# Fitting a minibinder to a TlpA family reductase

A surface that mixes nonpolar patches with charged side chains and open loops poses a chemical problem: a binder must cover the nonpolar parts without stranding polar groups away from water. The TlpA family protein disulfide reductase of Cutibacterium acnes presented such a site to a helical minibinder of 64 residues. All structures and binding effects described here were computed, not measured.

Target sequence: KGGGPMPDHGLQCLGEGPTVSMSRATSRGVTVVTIWASWCRPCRSEAPLIANAYRRYHDRVHFLGIDYAESDASEAISFAGDAGLTFPHLQDPDSTIQGAWQISGVPVTFIVRDGTIVTRHSGQWRSQRELDSAIDKVIKRTP

Starting binder: SSYKELAEKLKGKSKEEKAEIVEEYFKENGIELKLEDEDQRAVLEASVAMFENMGEFFDWLEEQ

The predicted pose of the binder on its target:
């Protein structure tokens, strides 16, 4: 269960690029934020579920990835492409979100609605139904 | 930034040209994906989509 605003934290685009304000990027609509790393086996295991959810929900839900605690952007990009995670990704190679977001490891999924964290899921999703149900609950909730 | 330059380079290009541009970008960064391999081609094509979606995302952010 989440709660509270998405913190205003700046993260650079994966593969070098401008810094994106997380509060701004998640301020409108529903956003699934998936925090992962290519070296993370549970992240690799759940990636097909995330890719399937993106294909199903992308017209109603924004998806945003964060490559966490990984300095090799090329390896991360190759993994994301191979897994079909074709939505935008940011990077946090120095783990700057660890304390501020209370991240104890990856994977972590936040579902953010209009800037407010509604769902926080730590650990891999166990099934497509579990992930899809979590997204559906946020979409169907009246503000 | 290097991502913004890549996204701009992809604009107006054919599907084949886009794949070649991203293939070269990966090669410059130590990632070898070969277009003649069906599975590797699929990864390369997904990567093109990823870079294009990143460009659209930045355009959207600038409008916010």
């Amino acid at each position: 269960k989440g709660g509270g605003p998405m913190p205003d934290h700046g993260l650079q685009c994966l593969g070098e690029g401008p810094t994106v304000s997380m509060s701004r990027a998640t301020s409108r609509g529903v956003t699934v934020v998936t925090i992962w790393a290519s070296w993370c086996r549970p992240c690799r295991s759940e990636a097909p579920l995330i890719a399937n959810a993106y294909r199903r929900y992308h017209d109603r839900v924004h998806f945003l990835g964060i490559d966490y605690a990984e300095s090799d952007a090329s390896e991360a990009i190759s993994f994301a492409g191979d897994a079909g995670l074709t939505f935008p990704h940011l990077q946090d190679p120095d783990s700057t979100i660890q304390g501020a977001w209370q991240i104890s490891g990856v994977p972590v999924t936040f579902i953010v609605r209009d800037g407010t964290i509604v769902t926080r899921h730590s650990g891999q999703w166990r099934s497509q139904r579990e992930l899809d149900s979590a997204i559906d609950k946020v979409i169907k909730r009246t503000p | 930034s290097s991502y913004k330059e890549l996204a701009e380079k992809l604009k107006g290009k054919s599907k084949e040209e886009k794949a070649e541009i991203v293939e070269e970008y990966f090669k410059e960064n130590g990632i070898e994906l070969k277009l003649e391999d069906e599975d590797q081609r699929a990864v390369l094509e997904a990567s093109v989509a990823m870079f294009e979606n990143m460009g659209e995302f930045f355009d959207w952010l600038e409008e916010q």

Mutations always refer to the binder. Each variant was compared with its parent, the best design up to that point.

## The target helix and the far edge

Binder Ile31 lay in a loop against target Ser74 and Ser78. With I31K, computed binding went up. The lysine kept the Ser78 contact and formed a salt bridge with target Glu75, suggesting that a positive charge suited this acidic edge. The variant became the parent.

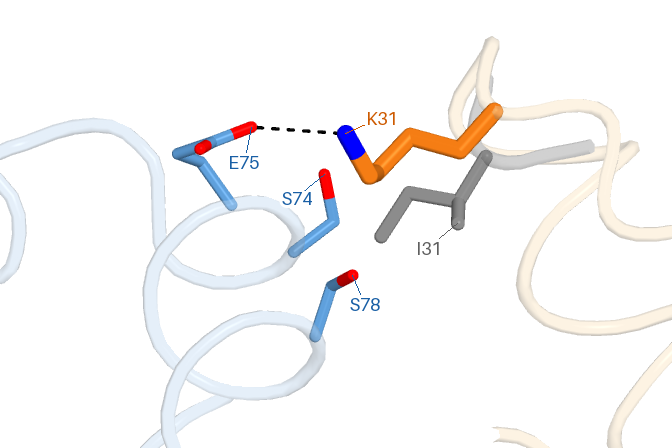
I31K beside Ser74, Glu75 and Ser78, with the old side chain gray, the new one orange and target residues blue. These views use one predicted model apiece and draw its polar contacts as dashes; only those that persist from model to model count as bonds in the text.

A46E replaced a small side chain on the binder's third helix that rested on target Gly81. The calculation disfavored it. Glutamate reached target Thr86 as well, but binder Asn53 lost touch with target Pro88. A large, charged group was probably hard to accommodate where the helices approached closely.

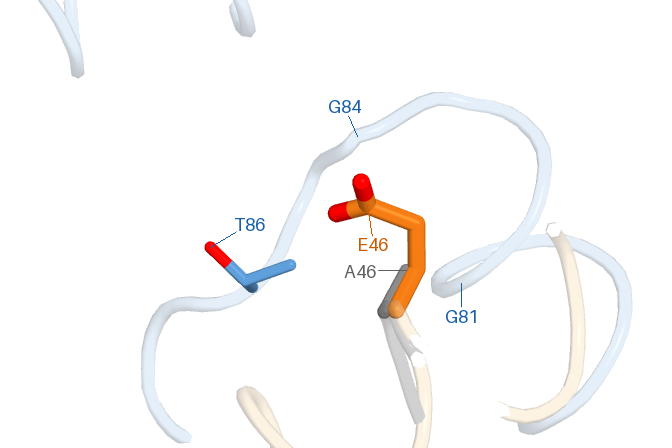
A46E with target Gly81, Gly84 and Thr86.

L61V shortened a residue that touched target Val20 and Ala25 and made a backbone hydrogen bond to Arg24. The predicted effect was negligible, and leucine stayed. Valine preserved all these interactions, so the extra length seemed unnecessary.

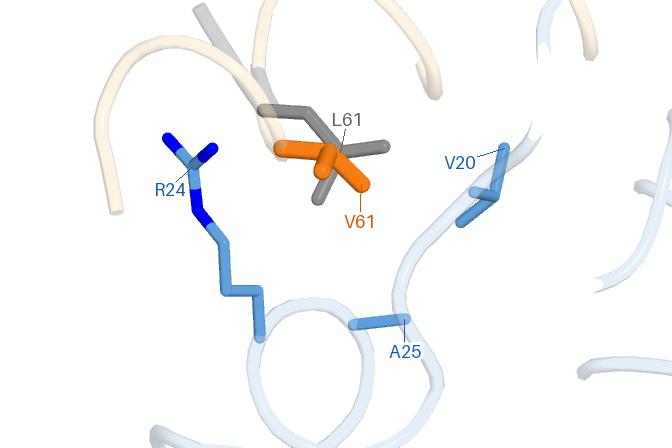
L61V with target Val20, Arg24 and Ala25.

## Around the rim

The next variant was L6F+N29L+A49E+F58Y. Leu6 had no steady contact, while Asn29 grazed target Ser74, Ala49 met Thr86, and Phe58 lay against Cys13, Pro18 and Val20. The modelled interface improved, and all four mutations were carried forward. Leu29 settled against Ser74, Glu49 hydrogen-bonded to Thr86, and Tyr58 added hydrogen bonds to the backbone of Cys13 and Pro18. Binder Tyr25 also bonded to the backbone of target Gly15, while Phe6 stayed clear. The added polar pairings may have helped, but no mutation could be credited alone.

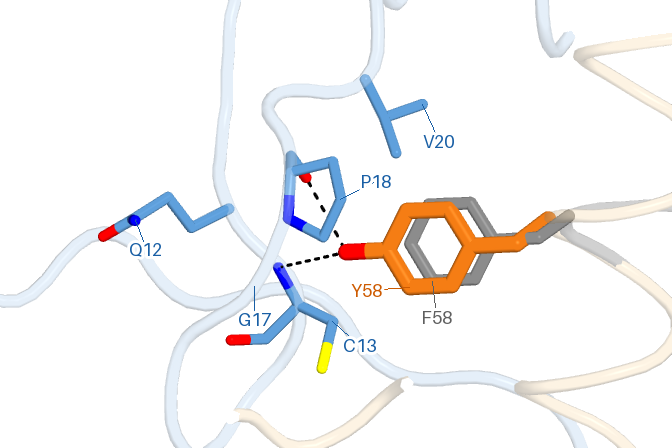
F58Y with target Gln12, Cys13, Gly17, Pro18 and Val20.

L29A then trimmed the leucine resting on target Ser74. Computed binding went down. Alanine scarcely reached the serine, and the bond from binder Tyr25 to target Gly15 disappeared. Leucine's length probably helped to seat this edge.

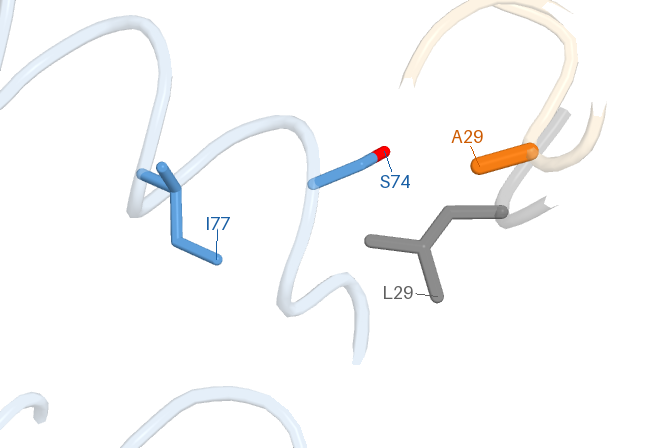
L29A with target Ser74 and Ile77.

V43I enlarged a residue touching target Ser78 and Asp82. The calculation showed no clear preference, so valine remained. Isoleucine met the same partners, its extra carbon apparently adding little.

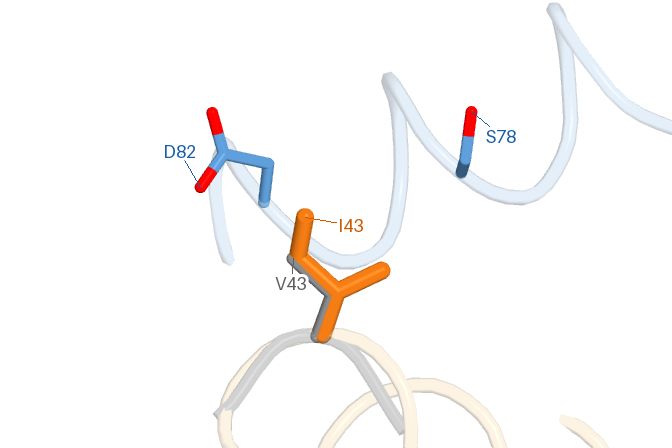
V43I with target Ser78 and Asp82.

L29F+E49R+F57L+Q64M altered the contact with target Ser74, the hydrogen bonds to Thr86 and Arg28, and the phenylalanine spanning Val20, Ala25, Leu64 and Pro88. The predicted effect was strongly negative. Phe29 moved to target Gly15 and Glu16, Arg49 and Met64 touched their partners without hydrogen bonding, and Leu57 retained only Pro88. Any of these changes could have contributed.

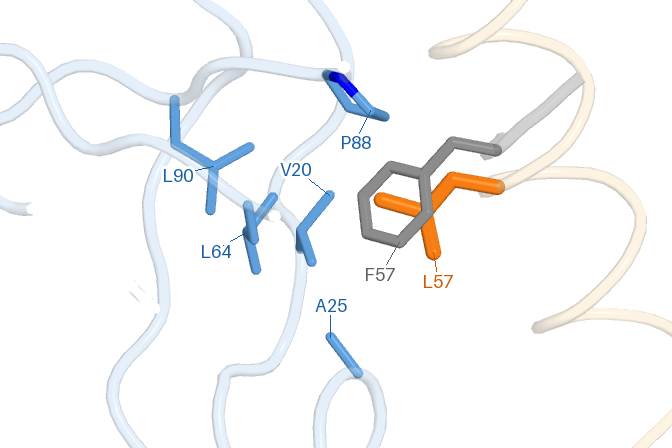
F57L with target Val20, Ala25, Leu64, Pro88 and Leu90.

## The middle of the binder's third helix

Binder Met50 nestled among target Ile77, Ala80, Thr86 and His89. With M50Q, the modelled interface deteriorated sharply. Glutamine only brushed the surrounding residues, and binder Asn53 lost target Pro88. Since the two side chains are similar in length, the likely cause was placing an amide in a largely nonpolar hollow without hydrogen-bond partners.

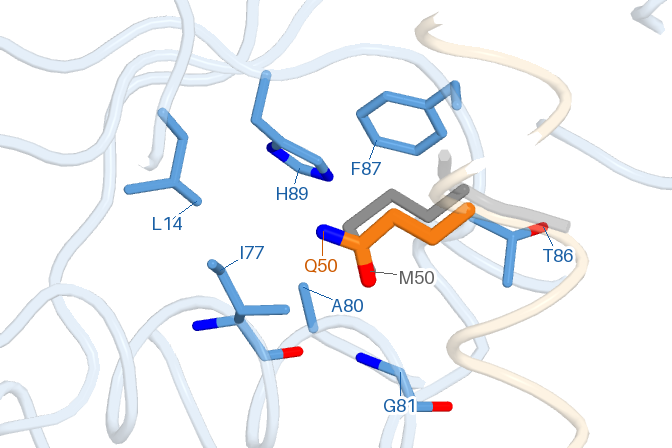
M50Q with target Leu14, Ile77, Ala80, Gly81, Thr86, Phe87 and His89.

S1M+V43I+A46G changed the free first residue, the valine on target Ser78 and Asp82, and the alanine on Gly81. This combination was disfavored by the calculation. Met1 grazed target Glu16, Ile43 kept the same partners, and Gly46 made only faint contact. V43I had been neutral alone, so suspicion fell on the others, especially glycine, which removes a methyl group and tends to destabilize helices.

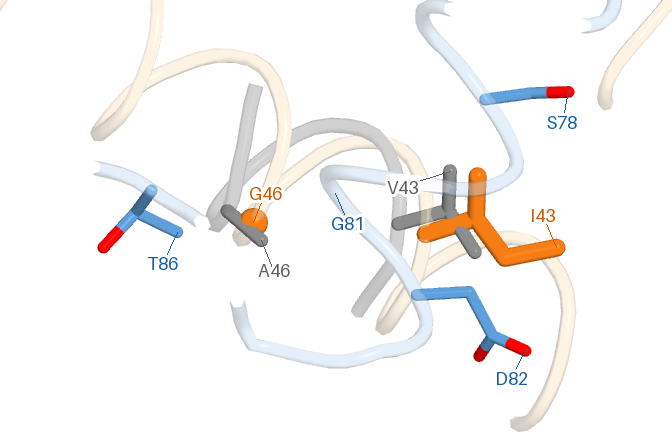
V43I+A46G with target Ser78, Gly81, Asp82 and Thr86.

## The target loop around Leu14

Y3S removed a ring lying along target Cys13, Leu14 and Gly15. Computed binding was essentially unchanged, and the parent was kept. Ser3 hydrogen-bonded to the backbone of Leu14 and Glu16, perhaps compensating for the lost ring.

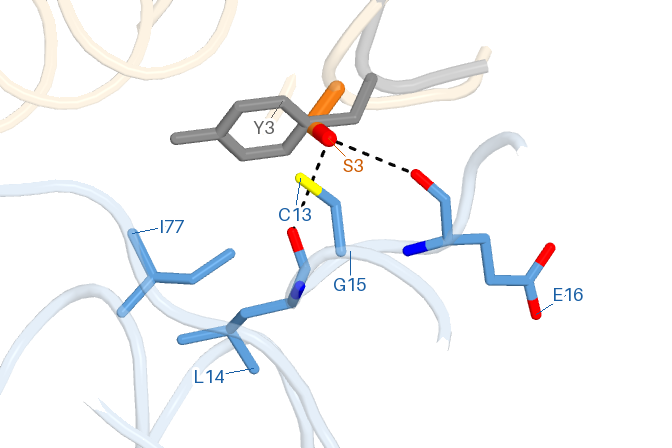
Y3S with target Cys13, Leu14, Gly15, Glu16 and Ile77.

Y3V+M54Q+F57L replaced that same tyrosine, the methionine between target Cys13 and Pro88, and the phenylalanine reaching from Val20 to Pro88. The predicted effect was positive, giving a new parent. Gln54 kept the methionine's contacts and hydrogen-bonded to the backbone of target Leu14 and His89. Val3 shifted to Glu16 and Gly17, and Leu57 touched only Pro88, while binder Trp60 and Leu61 gained contacts with target Arg28 and Arg24. Hydrogen bonds to target Gly15 and Tyr54 were lost. Unlike glutamine at position 50, this amide found partners, a plausible though unisolated source of the gain.

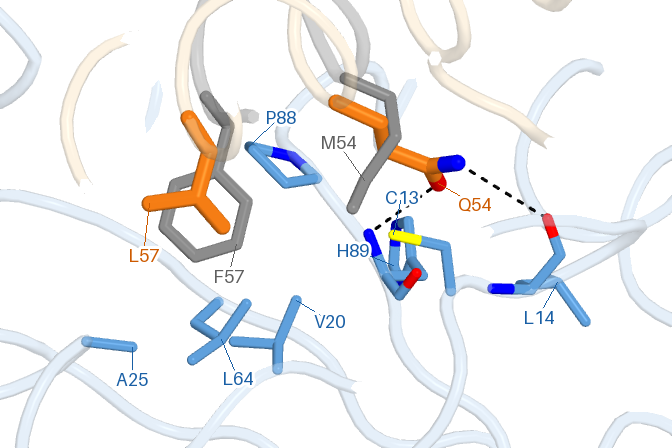
M54Q+F57L with target Cys13, Leu14, Val20, Ala25, Leu64, Pro88 and His89.

## The flanks of the central contacts

In E49N+F51L+Y58G, the original residues had engaged target Thr86, Ile77 and Pro18, respectively. Computed binding fell steeply, and the binder adopted a different pose. Asn49 and Gly58 had no steady partners, while Leu51 met target Cys13 and Pro18. Weakening separate anchors together may have let the binder slide.

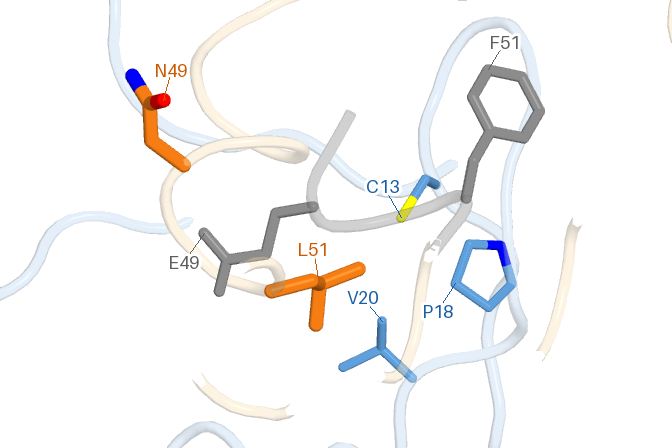
F51L+E49N with target Cys13, Pro18 and Val20, the parent overlaid on the variant's pose.

Y25E+K31G+F51L+Y58E replaced Tyr25, which touched target Glu16 and Ile77, the lysine paired with Glu75, and the rings on Ile77 and Pro18. The calculation strongly disfavored it and could not place the binder reliably. No new contacts could be assigned, but losing aromatic surface and a salt bridge while adding acids near target Glu16 was plausibly costly.

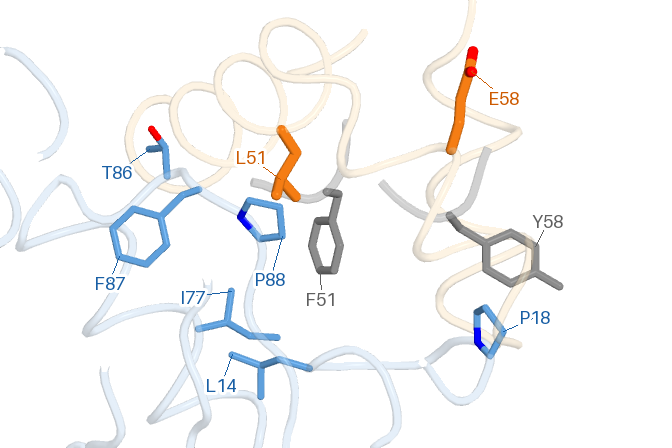
F51L+Y58E, laid onto the parent's pose, with target Leu14, Pro18, Ile77, Thr86, Phe87 and Pro88.

F26L+V43I+S47A involved Phe26 on target Ser74, Ile77 and Ser78, Val43 on Ser78 and Asp82, and Ser47, which grazed Ile77. The modelled interface improved, and this variant became the parent. Leu26 kept Ser74 and Ile77, Ile43 added Gly81, Ala47 brushed Ile77 and Gly81, and binder Lys31 lay more closely against target Glu75. The side chains may have fitted the target helix better as a set, since V43I alone had made no difference earlier.

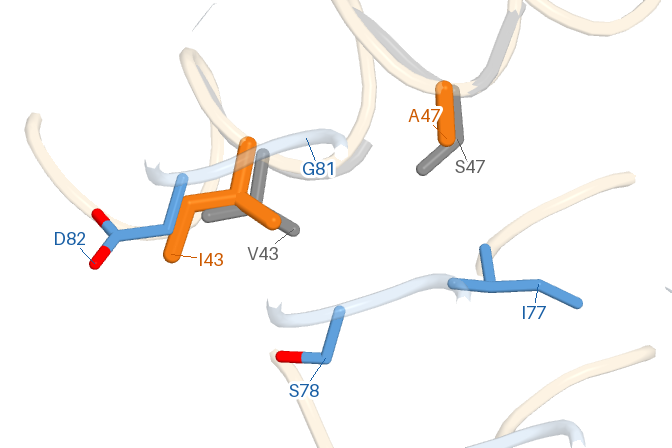
V43I+S47A with target Ile77, Ser78, Gly81 and Asp82.

V3K+Q54Y+L61D+Q64Y altered a faint contact with target Gly17, the glutamine bonded to Leu14 and His89, the leucine on Val20 and Arg24, and the hydrogen bond to Arg28. The predicted effect was severely negative, with no dependable binding pose. A bulky ring at position 54 and a charge beside target Val20 were both possible causes.

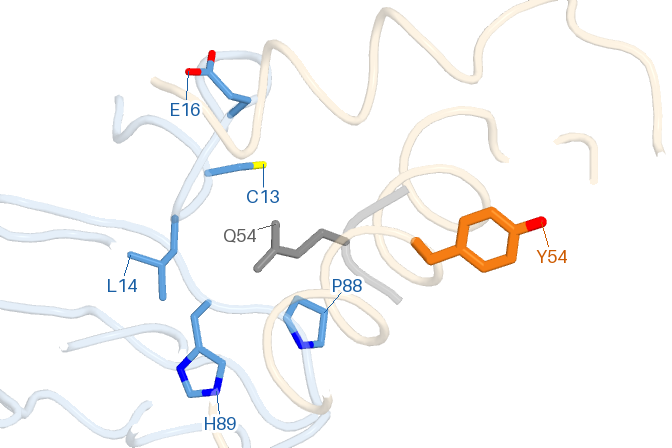
Q54Y, laid onto the parent's pose, with target Cys13, Leu14, Glu16, Pro88 and His89.

In A42K+A46G+F51Y, Ala42 had lacked a steady partner, Ala46 had rested on target Gly81, and Phe51 had touched Ile77. Computed binding declined. Tyr51 added a hydrogen bond to the backbone of target Leu14, but Lys42 and Gly46 only skimmed Gly81, and binder Ile43 lost it. Glycine at position 46 was again a suspect, although it was never tested alone.

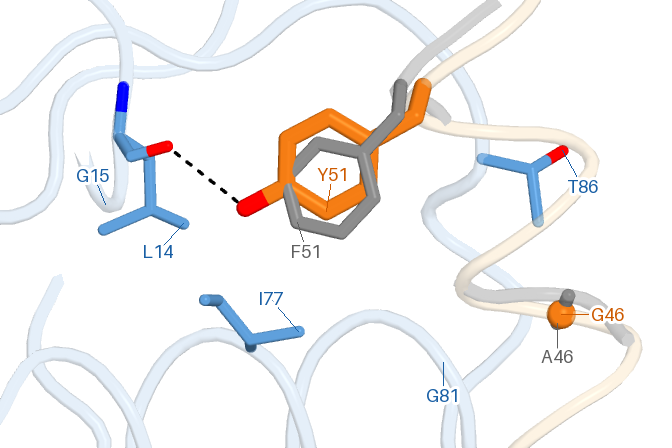
F51Y+A46G with target Leu14, Gly15, Ile77, Gly81 and Thr86.

## What the site favors

The best design combined I31K, L6F+N29L+A49E+F58Y, Y3V+M54Q+F57L and F26L+V43I+S47A. Its predicted binding was far better than the starting design's, and its interface was modelled with confidence.

Final binder: SSVKEFAEKLKGKSKEEKAEIVEEYLKELGKELKLEDEDQRAILEAAVEMFENQGELYDWLEEQ

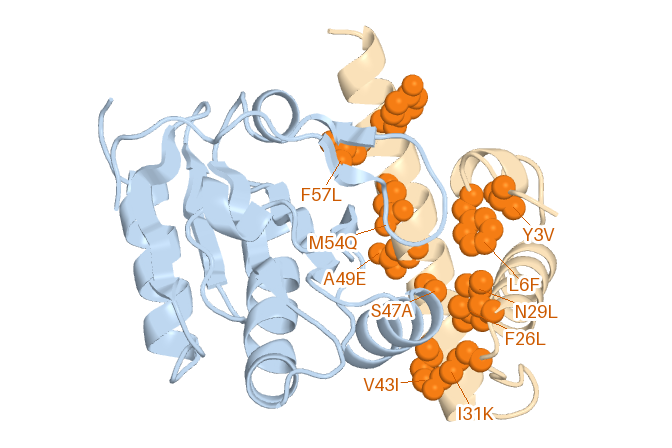
The final complex, with the target pale blue, the binder pale orange and side chains differing from the start as orange spheres.

The predictions favored a nonpolar center bordered by well-paired polar groups. Single mutations gave the clearest evidence, supporting binder Met50 in the hollow by target Ile77 and His89, a small Ala46 against Gly81, Leu29 on Ser74, and a positive Lys31 beside Glu75.

Combined mutations lent weaker support to binder Gln54 bonding to the target backbone, Glu49 bonding to Thr86, aromatic Phe51 and Tyr58 over Ile77 and Pro18, and aliphatic residues at positions 26, 43 and 47 along the target helix. Binder positions 3 and 57 accepted smaller side chains, and position 61 took either leucine or valine.

The calculations argued against an unpaired amide at position 50, glutamate and probably glycine at 46, shortening Leu29 to alanine, and removing several anchoring side chains at once.